Designing a minibinder against a DUF5678 protein

A phenylalanine on a loop of the target stood out in this site, with several binder side chains gathered around its ring. The target was a DUF5678 domain-containing protein from a Dehalococcoidia bacterium, and the binder had 84 residues. All structures and binding effects here were computed, so however believable they look, none was measured.

Target sequence: MVTRDVSEDLREREEAMATWRWWEEHHEELLKRYPEQYVVINKERQVIASFHCLRDLSKAIEEEGLVFGKDIDTEFITDGRHLRL

Starting binder: MSEILEKFKRFLEELKKEYPDRKELVERIDDAKKFLELFMKQYRDLEDEELYGSVIVTPKSIEMTLTIRGRGRITIFIYIEKKQ

This is the structural model for those sequences.
């Protein structure tokens, strides 16, 4: 009998939180390398692609059949957020 | 269909009305709508309680975030200030 339950859901949530923290911790490095770009990382948090616009990001996701949260996470890298340093 | 998605789509439509003569901005808004549709196709069976959304508006930009609780998020960033 297979029991896939609350433990697996919790691990997925912990990985998502770790990914979010990874984005925050590496923001300055990513800003230097990929300014004003949508950066795509895999589950191992390795950068696999970057795009300057959502049109190209959408196209790539559709062509590769990639799934948010499962295969990739994306973030727009900018110092133009509502908070300025 | 998610209530948050409808709110985001409606927000983008209203934003286009504020800048009817900005063709490049209108194109970026339409690209954002298509991106939202792609994201929601992948998660169309999610319950509303698992989705969180926010919109942060400044004089220069709009940042829209949609989060699936415990799984992932997307961010849409739109510059609205002219770049010459």
């Amino acid at each position: 009998m297979v029991t896939r339950d609350v433990s697996e859901d919790l691990r997925e949530r912990e990985e998502a939180m770790a990914t979010w923290r990874w984005w925050e911790e590496h923001h300055e490095e990513l800003l230097k390398r990929y300014p004003e770009q949508y950066v795509v990382i895999n589950k191992e948090r390795q950068v696999i692609a970057s795009f300057h616009c959502l049109r190209d990001l959408s196209k790539a996701i559709e062509e590769e059949g990639l799934v948010f949260g499962k295969d990739i996470d994306t973030e727009f890298i900018t110092d133009g957020r509502h908070l300025r340093l | 269909m998610s209530e948050i998605l409808e709110k985001f789509k409606r927000f983008l439509e209203e934003l286009k009305k504020e800048y009817p003569d900005r063709k490049e901005l209108v194109e970026r808004i339409d690209d954002a709508k298509k991106f939202l549709e792609l994201f929601m196709k992948q998660y169309r069976d999610l319950e509303d309680e698992e989705l969180y959304g926010s919109v942060i508006v400044t004089p220069k930009s709009i940042e829209m975030t949609l989060t699936i609780r415990g799984r992932g998020r997307i961010t849409i960033f739109i510059y609205i200030e002219k770049k010459q």

That phenylalanine was the target's Phe68. The binder's second helix lay against it and the neighbouring target helix, while the binder's third strand ran along the target's strands. Each mutant was made from, and compared with, the best binder so far, called the parent.

The first mutant, glycine 72 to alanine with phenylalanine 77 to valine, was predicted to boost binding. Both sites lay on the third strand. The new methyl at 72 packed against the target's Phe68. Val77 gave up contact with target Thr78 but kept the packing on Phe76 and the backbone hydrogen bond to Tyr38. Both replacements favor strands more than the originals do, which may have helped. The pair was carried forward.

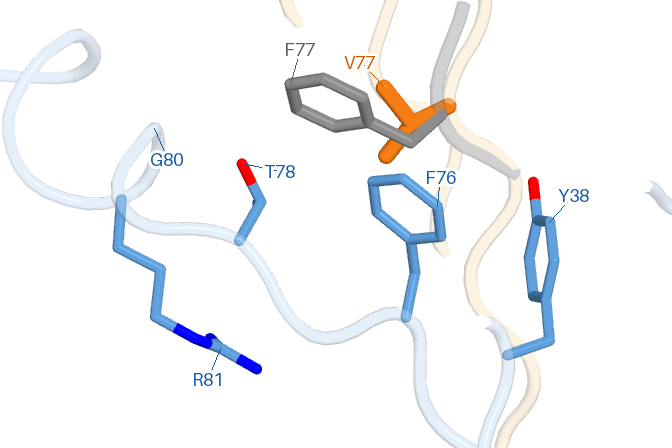
Phenylalanine 77 to valine near target Tyr38, Phe76 and Thr78, with the old side chain gray, the new one orange and target residues blue. Throughout, dashed lines are the polar contacts of just the one model drawn; the discussion ignores those that don't recur across predictions.

Threonine 67 to valine with arginine 71 to lysine underperformed in silico. Position 67, on the second strand, had no steady target contact either way, and Lys71 left a positive charge near the target's Arg4, just as arginine had. The contacts did not explain the decline.

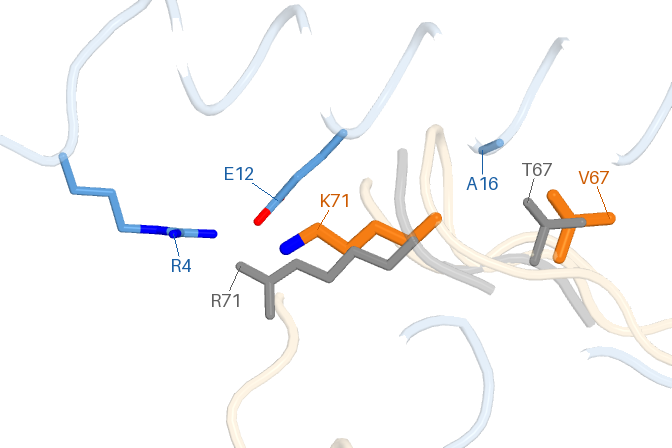
Arginine 71 to lysine and threonine 67 to valine, with target Arg4, Glu12 and Ala16.

Aspartate 31 to isoleucine with glutamate 47 to glutamine was predicted to diminish binding sharply, and no reliable complex emerged. Asp31, on the second helix, had formed a salt bridge with the target's Arg55, which isoleucine cannot do. Since the loop residue Glu47 had no steady target contact, the lost charge pair was the likelier cause.

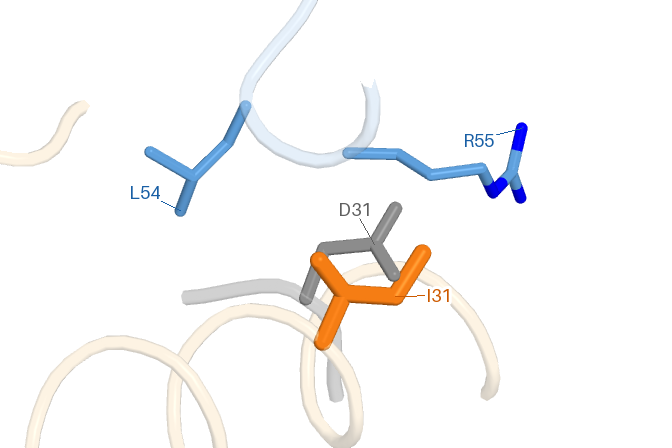
Aspartate 31 to isoleucine beside target Leu54 and Arg55.

Arginine 71 to phenylalanine with arginine 73 to tyrosine was predicted to be harmless but no gain. Phe71 removed the like charge near target Arg4 and packed on Glu12. Tyr73 lost a salt bridge to target Glu75, but packed on it and on Trp20 and hydrogen-bonded to Trp23. Gains and losses perhaps cancelled, and the parent stayed.

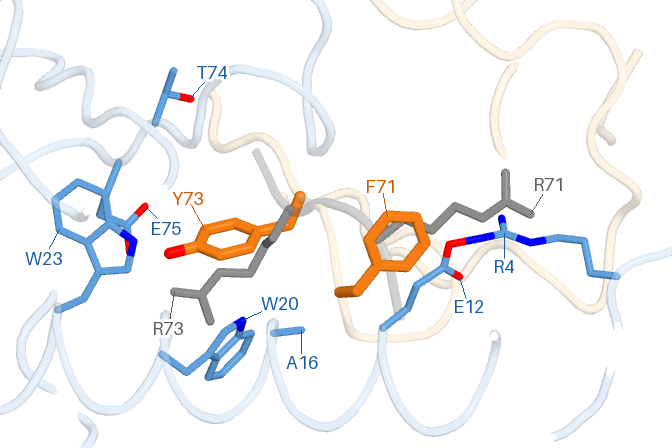
Arginine 71 to phenylalanine and arginine 73 to tyrosine, with target Arg4, Glu12, Trp20, Trp23 and Glu75.

For leucine 38 to lysine with glycine 70 to glutamate, the predicted effect was strongly negative, with no dependable pose. Leu38, on the second helix, had rested on the target's Ser58, Ile61, Glu62 and Phe68, where a charge would probably be costly to bury. Gly70 had only grazed target Glu12, Arg13 and Ala16, but a larger residue might have strained its loop.

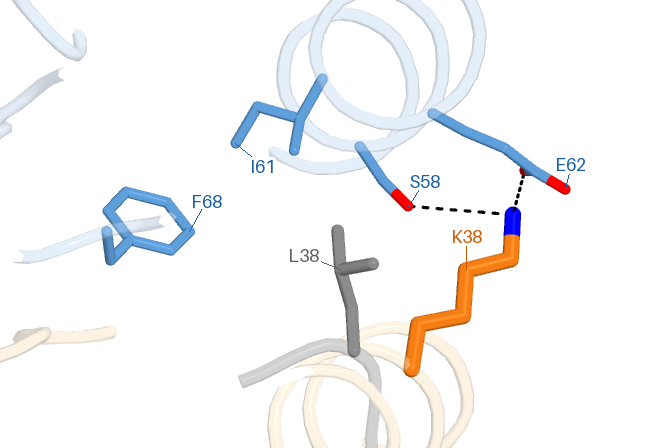
Leucine 38 to lysine among target Ser58, Ile61, Glu62 and Phe68.

The next mutant combined glutamate 27 to tyrosine, aspartate 31 to isoleucine, arginine 71 to isoleucine and tyrosine 79 to tryptophan, and was predicted to weaken binding greatly. Its placement was uncertain. It removed the acids that had paired with target Arg55, as well as the tyrosine that had hydrogen-bonded to target Glu36 and Thr78. The blame could not be divided.

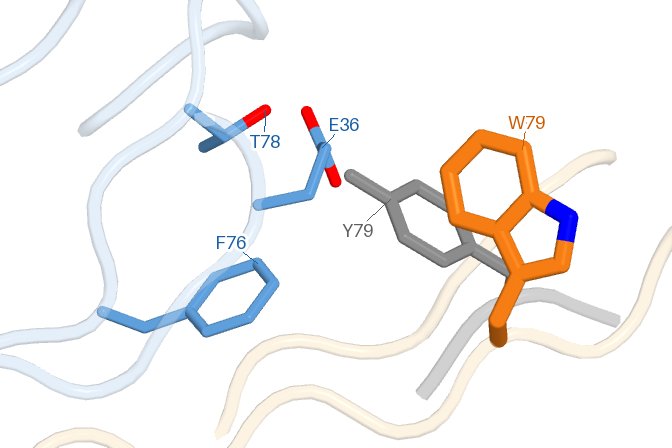
Tyrosine 79 to tryptophan near target Glu36, Phe76 and Thr78.

Phenylalanine 39 to histidine with arginine 73 to tryptophan was predicted to be very harmful and gave no trustworthy pose. The helix residue Phe39 had packed on target Phe68, and histidine is smaller and more polar. Tryptophan could not keep Arg73's salt bridge to target Glu75, although the earlier Tyr73 mutant had managed without it.

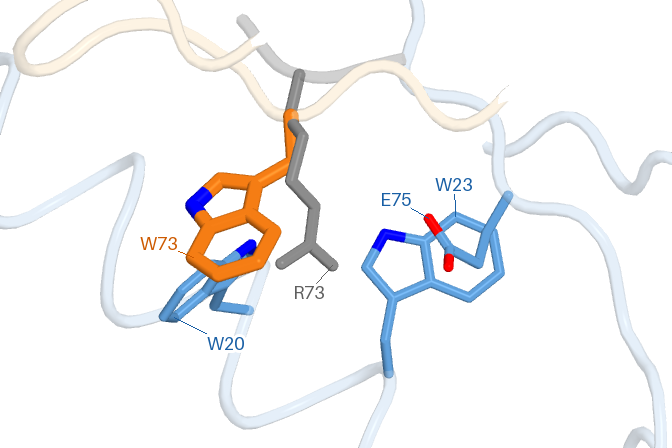
Arginine 73 to tryptophan, laid onto the parent's pose, with target Trp20, Trp23 and Glu75.

A mutant with glutamate 27 to arginine, alanine 32 to glutamate, phenylalanine 39 to isoleucine and glutamate 47 to glutamine underperformed badly in silico. Arg27 turned a salt bridge with target Arg55 into a meeting of like charges, and Glu32 pressed an acid against the target's hydrophobic Leu54. Both looked unfavorable. Ile39 still touched target Phe68, but the binder's Gln42 stopped packing there, and position 47 stayed out of contact.

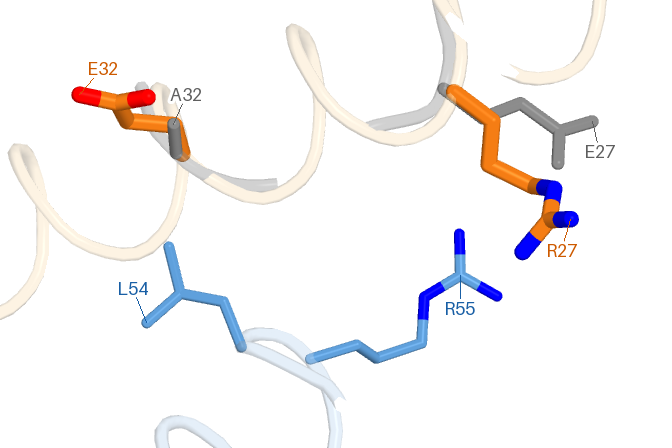
Glutamate 27 to arginine and alanine 32 to glutamate, with target Leu54 and Arg55.

Alanine 32 to tyrosine with glutamate 63 to aspartate was predicted to diminish binding severely, leaving the pose unresolved. Ala32 had only brushed target Leu54, and Glu63, on the second strand, target Arg84. Such faint contacts explained little, though a tyrosine may not have fitted at 32.

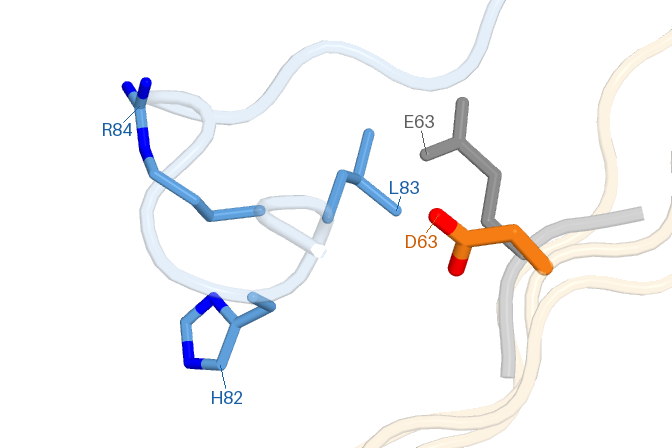
Glutamate 63 to aspartate near target His82, Leu83 and Arg84.

Leucine 38 to valine, phenylalanine 39 to tyrosine, tyrosine 43 to glutamate and glutamate 63 to aspartate together had a strongly negative predicted effect. The shorter Val38 no longer reached target Ser58 or Phe68. Glu43, in the loop after the helix, lost tyrosine's packing on Phe68 and its hydrogen bond to that residue's backbone. The binder's Ala72 also lost the ring, although Tyr39 held on, and Asp63 made no steady contact. A new salt bridge from binder Lys34 to target Glu62 apparently could not make up for uncovering Phe68.

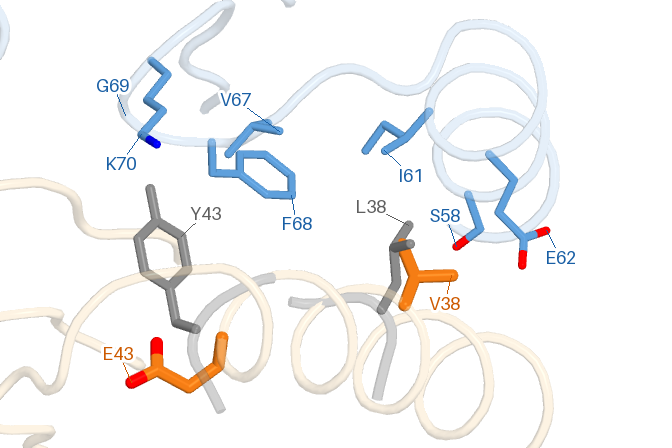
Leucine 38 to valine and tyrosine 43 to glutamate, with target Ser58, Ile61, Glu62 and Phe68.

Aspartate 31 to tryptophan, glutamine 42 to tryptophan, arginine 71 to tyrosine and arginine 73 to alanine were together predicted to be highly harmful. No credible pose was found. Gln42, on the second helix, had hydrogen-bonded to the target backbone at Leu66 and Phe68, an arrangement a bulky indole would hardly copy. The side chains that had paired with target Arg55 and Glu75 were gone too.

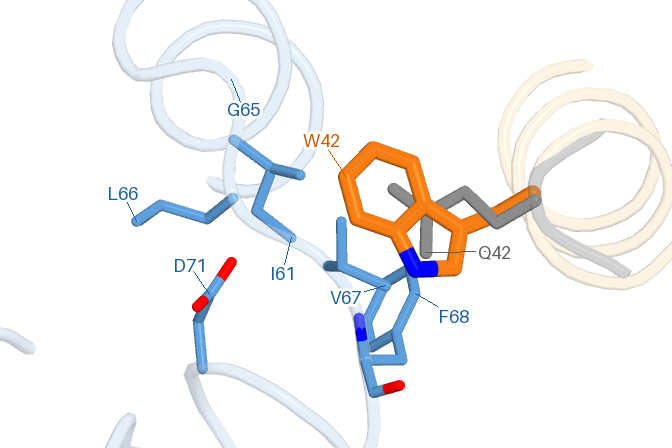
Glutamine 42 to tryptophan, laid onto the parent's pose, with target Leu66, Val67 and Phe68.

Combining phenylalanine 35 to isoleucine, tyrosine 43 to asparagine, glutamate 63 to arginine and arginine 73 to tyrosine was predicted to weaken binding drastically, with no settled pose. Phe35 had reached from the helix to target Leu54, Leu57 and Phe68. Since Tyr73 had been tolerated before and Glu63 was peripheral, suspicion fell on the loss of the rings at 35 and 43.

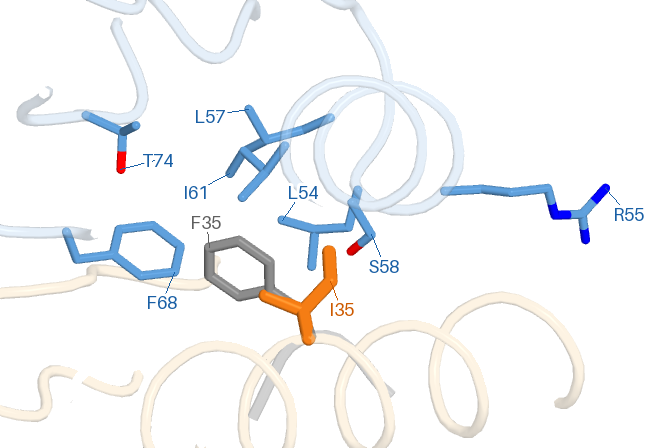
Phenylalanine 35 to isoleucine, laid onto the parent's pose, with target Leu54, Leu57 and Phe68.

Valine 55 to isoleucine with serine 61 to alanine outperformed the parent in silico. Position 55, on the first strand, stayed clear of the target, while Ala61, on the second, newly packed on target His82. Binder Ile56 and Thr58 gained packing on target Leu83, and Thr58 hydrogen-bonded to the His82 backbone, although binder Tyr79 lost touch with target Phe76. The sheet seemed to have engaged the target's C-terminal end, and this mutant became the parent.

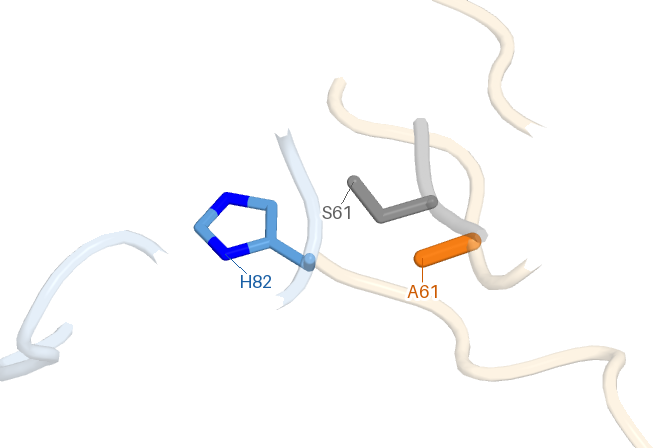
Serine 61 to alanine beside target His82.

Glutamate 14 to asparagine with lysine 41 to arginine was predicted to leave binding about unchanged and was not kept. Position 14, on the first helix, made no steady target contact. Arg41, on the second, gained a salt bridge to target Glu62, but exposed charge pairs compete with water and often add little.

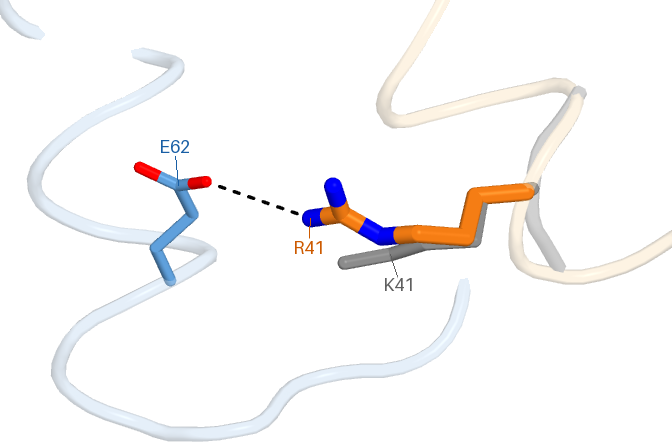
Lysine 41 to arginine beside target Glu62.

For alanine 32 to leucine with arginine 71 to glutamate, the predicted effect was large and negative. In this parent Arg71 had a salt bridge to target Glu12, whereas Glu71 made no steady contact. Leu32 packed on target Leu54, but binder Phe35 lost target Leu57, and binder Ile56 and Thr58 lost Leu83. Despite new contacts with target Glu36 and Tyr38, the larger residue at 32 may have wedged the binder out of place.

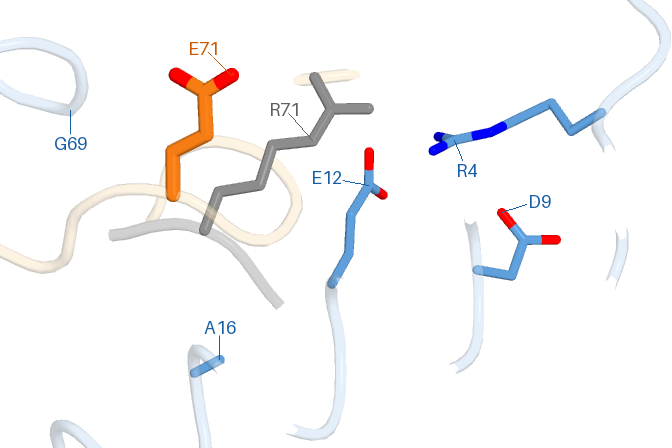
Arginine 71 to glutamate near target Arg4 and Glu12.

Glutamate 27 to aspartate, aspartate 31 to glutamate, phenylalanine 35 to glutamate and tyrosine 43 to isoleucine were jointly predicted to diminish binding greatly, and the pose became unreliable. The swaps near target Arg55 conserved charge. More suspect were an acid facing target Leu54, Leu57 and Phe68, and the loss of Tyr43's hydrogen-bonding ring.

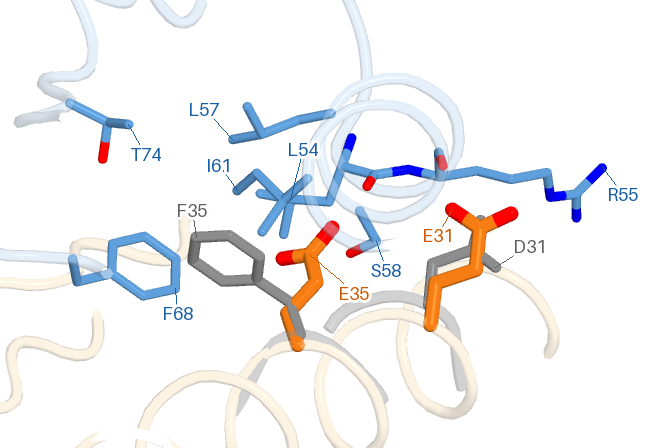
Phenylalanine 35 to glutamate and aspartate 31 to glutamate, laid onto the parent's pose, with target Leu54, Arg55, Leu57 and Phe68.

Phenylalanine 35 to tyrosine, leucine 46 to alanine, aspartate 48 to glutamate and tyrosine 52 to valine were together predicted to strengthen binding. Tyr35 kept the packing on target Leu54, Leu57 and Phe68 and added a hydrogen bond to Thr74. The other sites, in the loop and first strand, had no steady target contact. The hydroxyl was thus an attractive explanation, though never tested alone. All four mutations were carried forward.

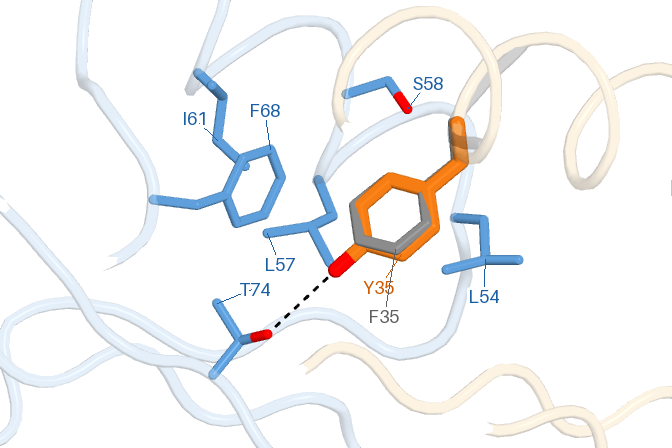
Phenylalanine 35 to tyrosine among target Leu54, Leu57, Phe68 and Thr74.

Leucine 38 to methionine, glutamate 63 to methionine, arginine 71 to glutamine and tyrosine 79 to isoleucine came out level with the parent in silico. Met38 kept leucine's contacts, suggesting that another long hydrophobic chain could serve. Met63 packed on target Leu83, and Gln71 replaced the like charge near Arg4 with a hydrogen bond. Ile79 kept target His82 but lost Glu36. The parent was retained.

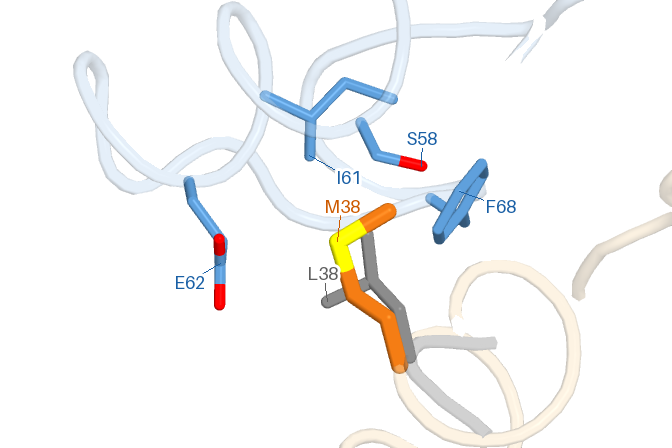
Leucine 38 to methionine among target Ser58, Ile61, Glu62 and Phe68.

Aspartate 31 to tyrosine with leucine 38 to arginine was predicted to be very harmful, and no convincing complex formed. It removed the acid facing target Arg55 and put a charge where leucine had met Ile61 and Phe68. Either could have been enough.

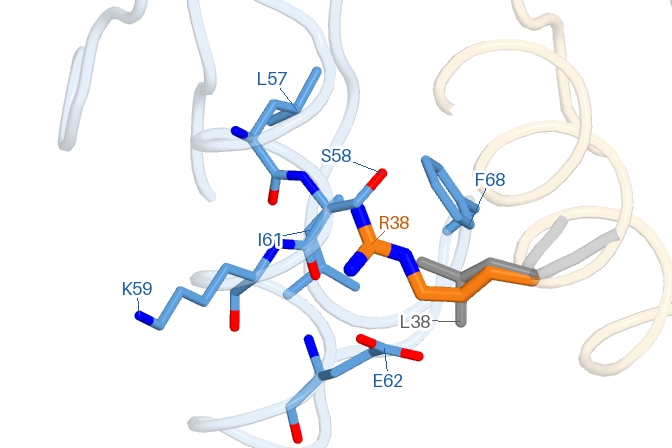
Leucine 38 to arginine, laid onto the parent's pose, with target Ser58, Ile61, Glu62 and Phe68.

The best design overall was the mutant that introduced Tyr35. It far outperformed the starting binder in silico and had a confidently predicted interface. Its new residues were Tyr35, Ala46, Glu48, Val52, Ile55, Ala61, Ala72 and Val77.

Final binder: MSEILEKFKRFLEELKKEYPDRKELVERIDDAKKYLELFMKQYRDAEEEELVGSIIVTPKAIEMTLTIRGRARITIVIYIEKKQ

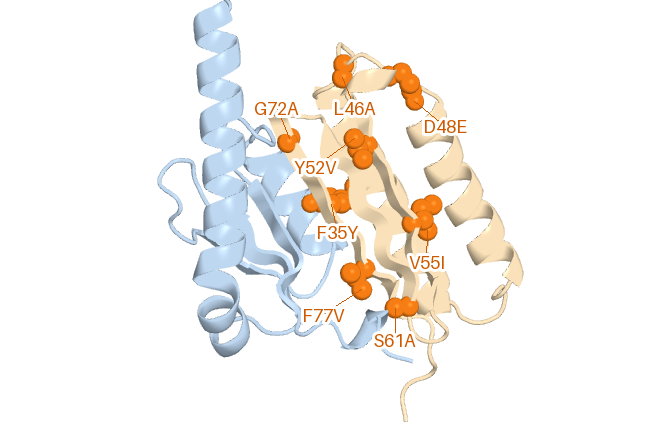
The whole final complex, with the target pale blue, the binder pale orange and side chains that differ from the start as orange spheres.

The predictions favored a binder that surrounded the target's Phe68. That meant tyrosine at binder position 35, leucine or methionine at 38, phenylalanine at 39, and Ala72 and Ile74 on the strand, with Gln42 and Tyr43 hydrogen-bonding to the target loop's backbone. They also favored Asp31 opposite target Arg55, a small residue at 32, Val77 along the target's strand edge and Thr58 against target His82 and Leu83. Positions 71, 73 and 79 allowed more variety. Because mutations came in groups, the warnings were inferences: avoid charge at 35 or 38, bulk at 32, a positive residue near target Arg55, and the loss of Asp31 or of the side chains covering Phe68.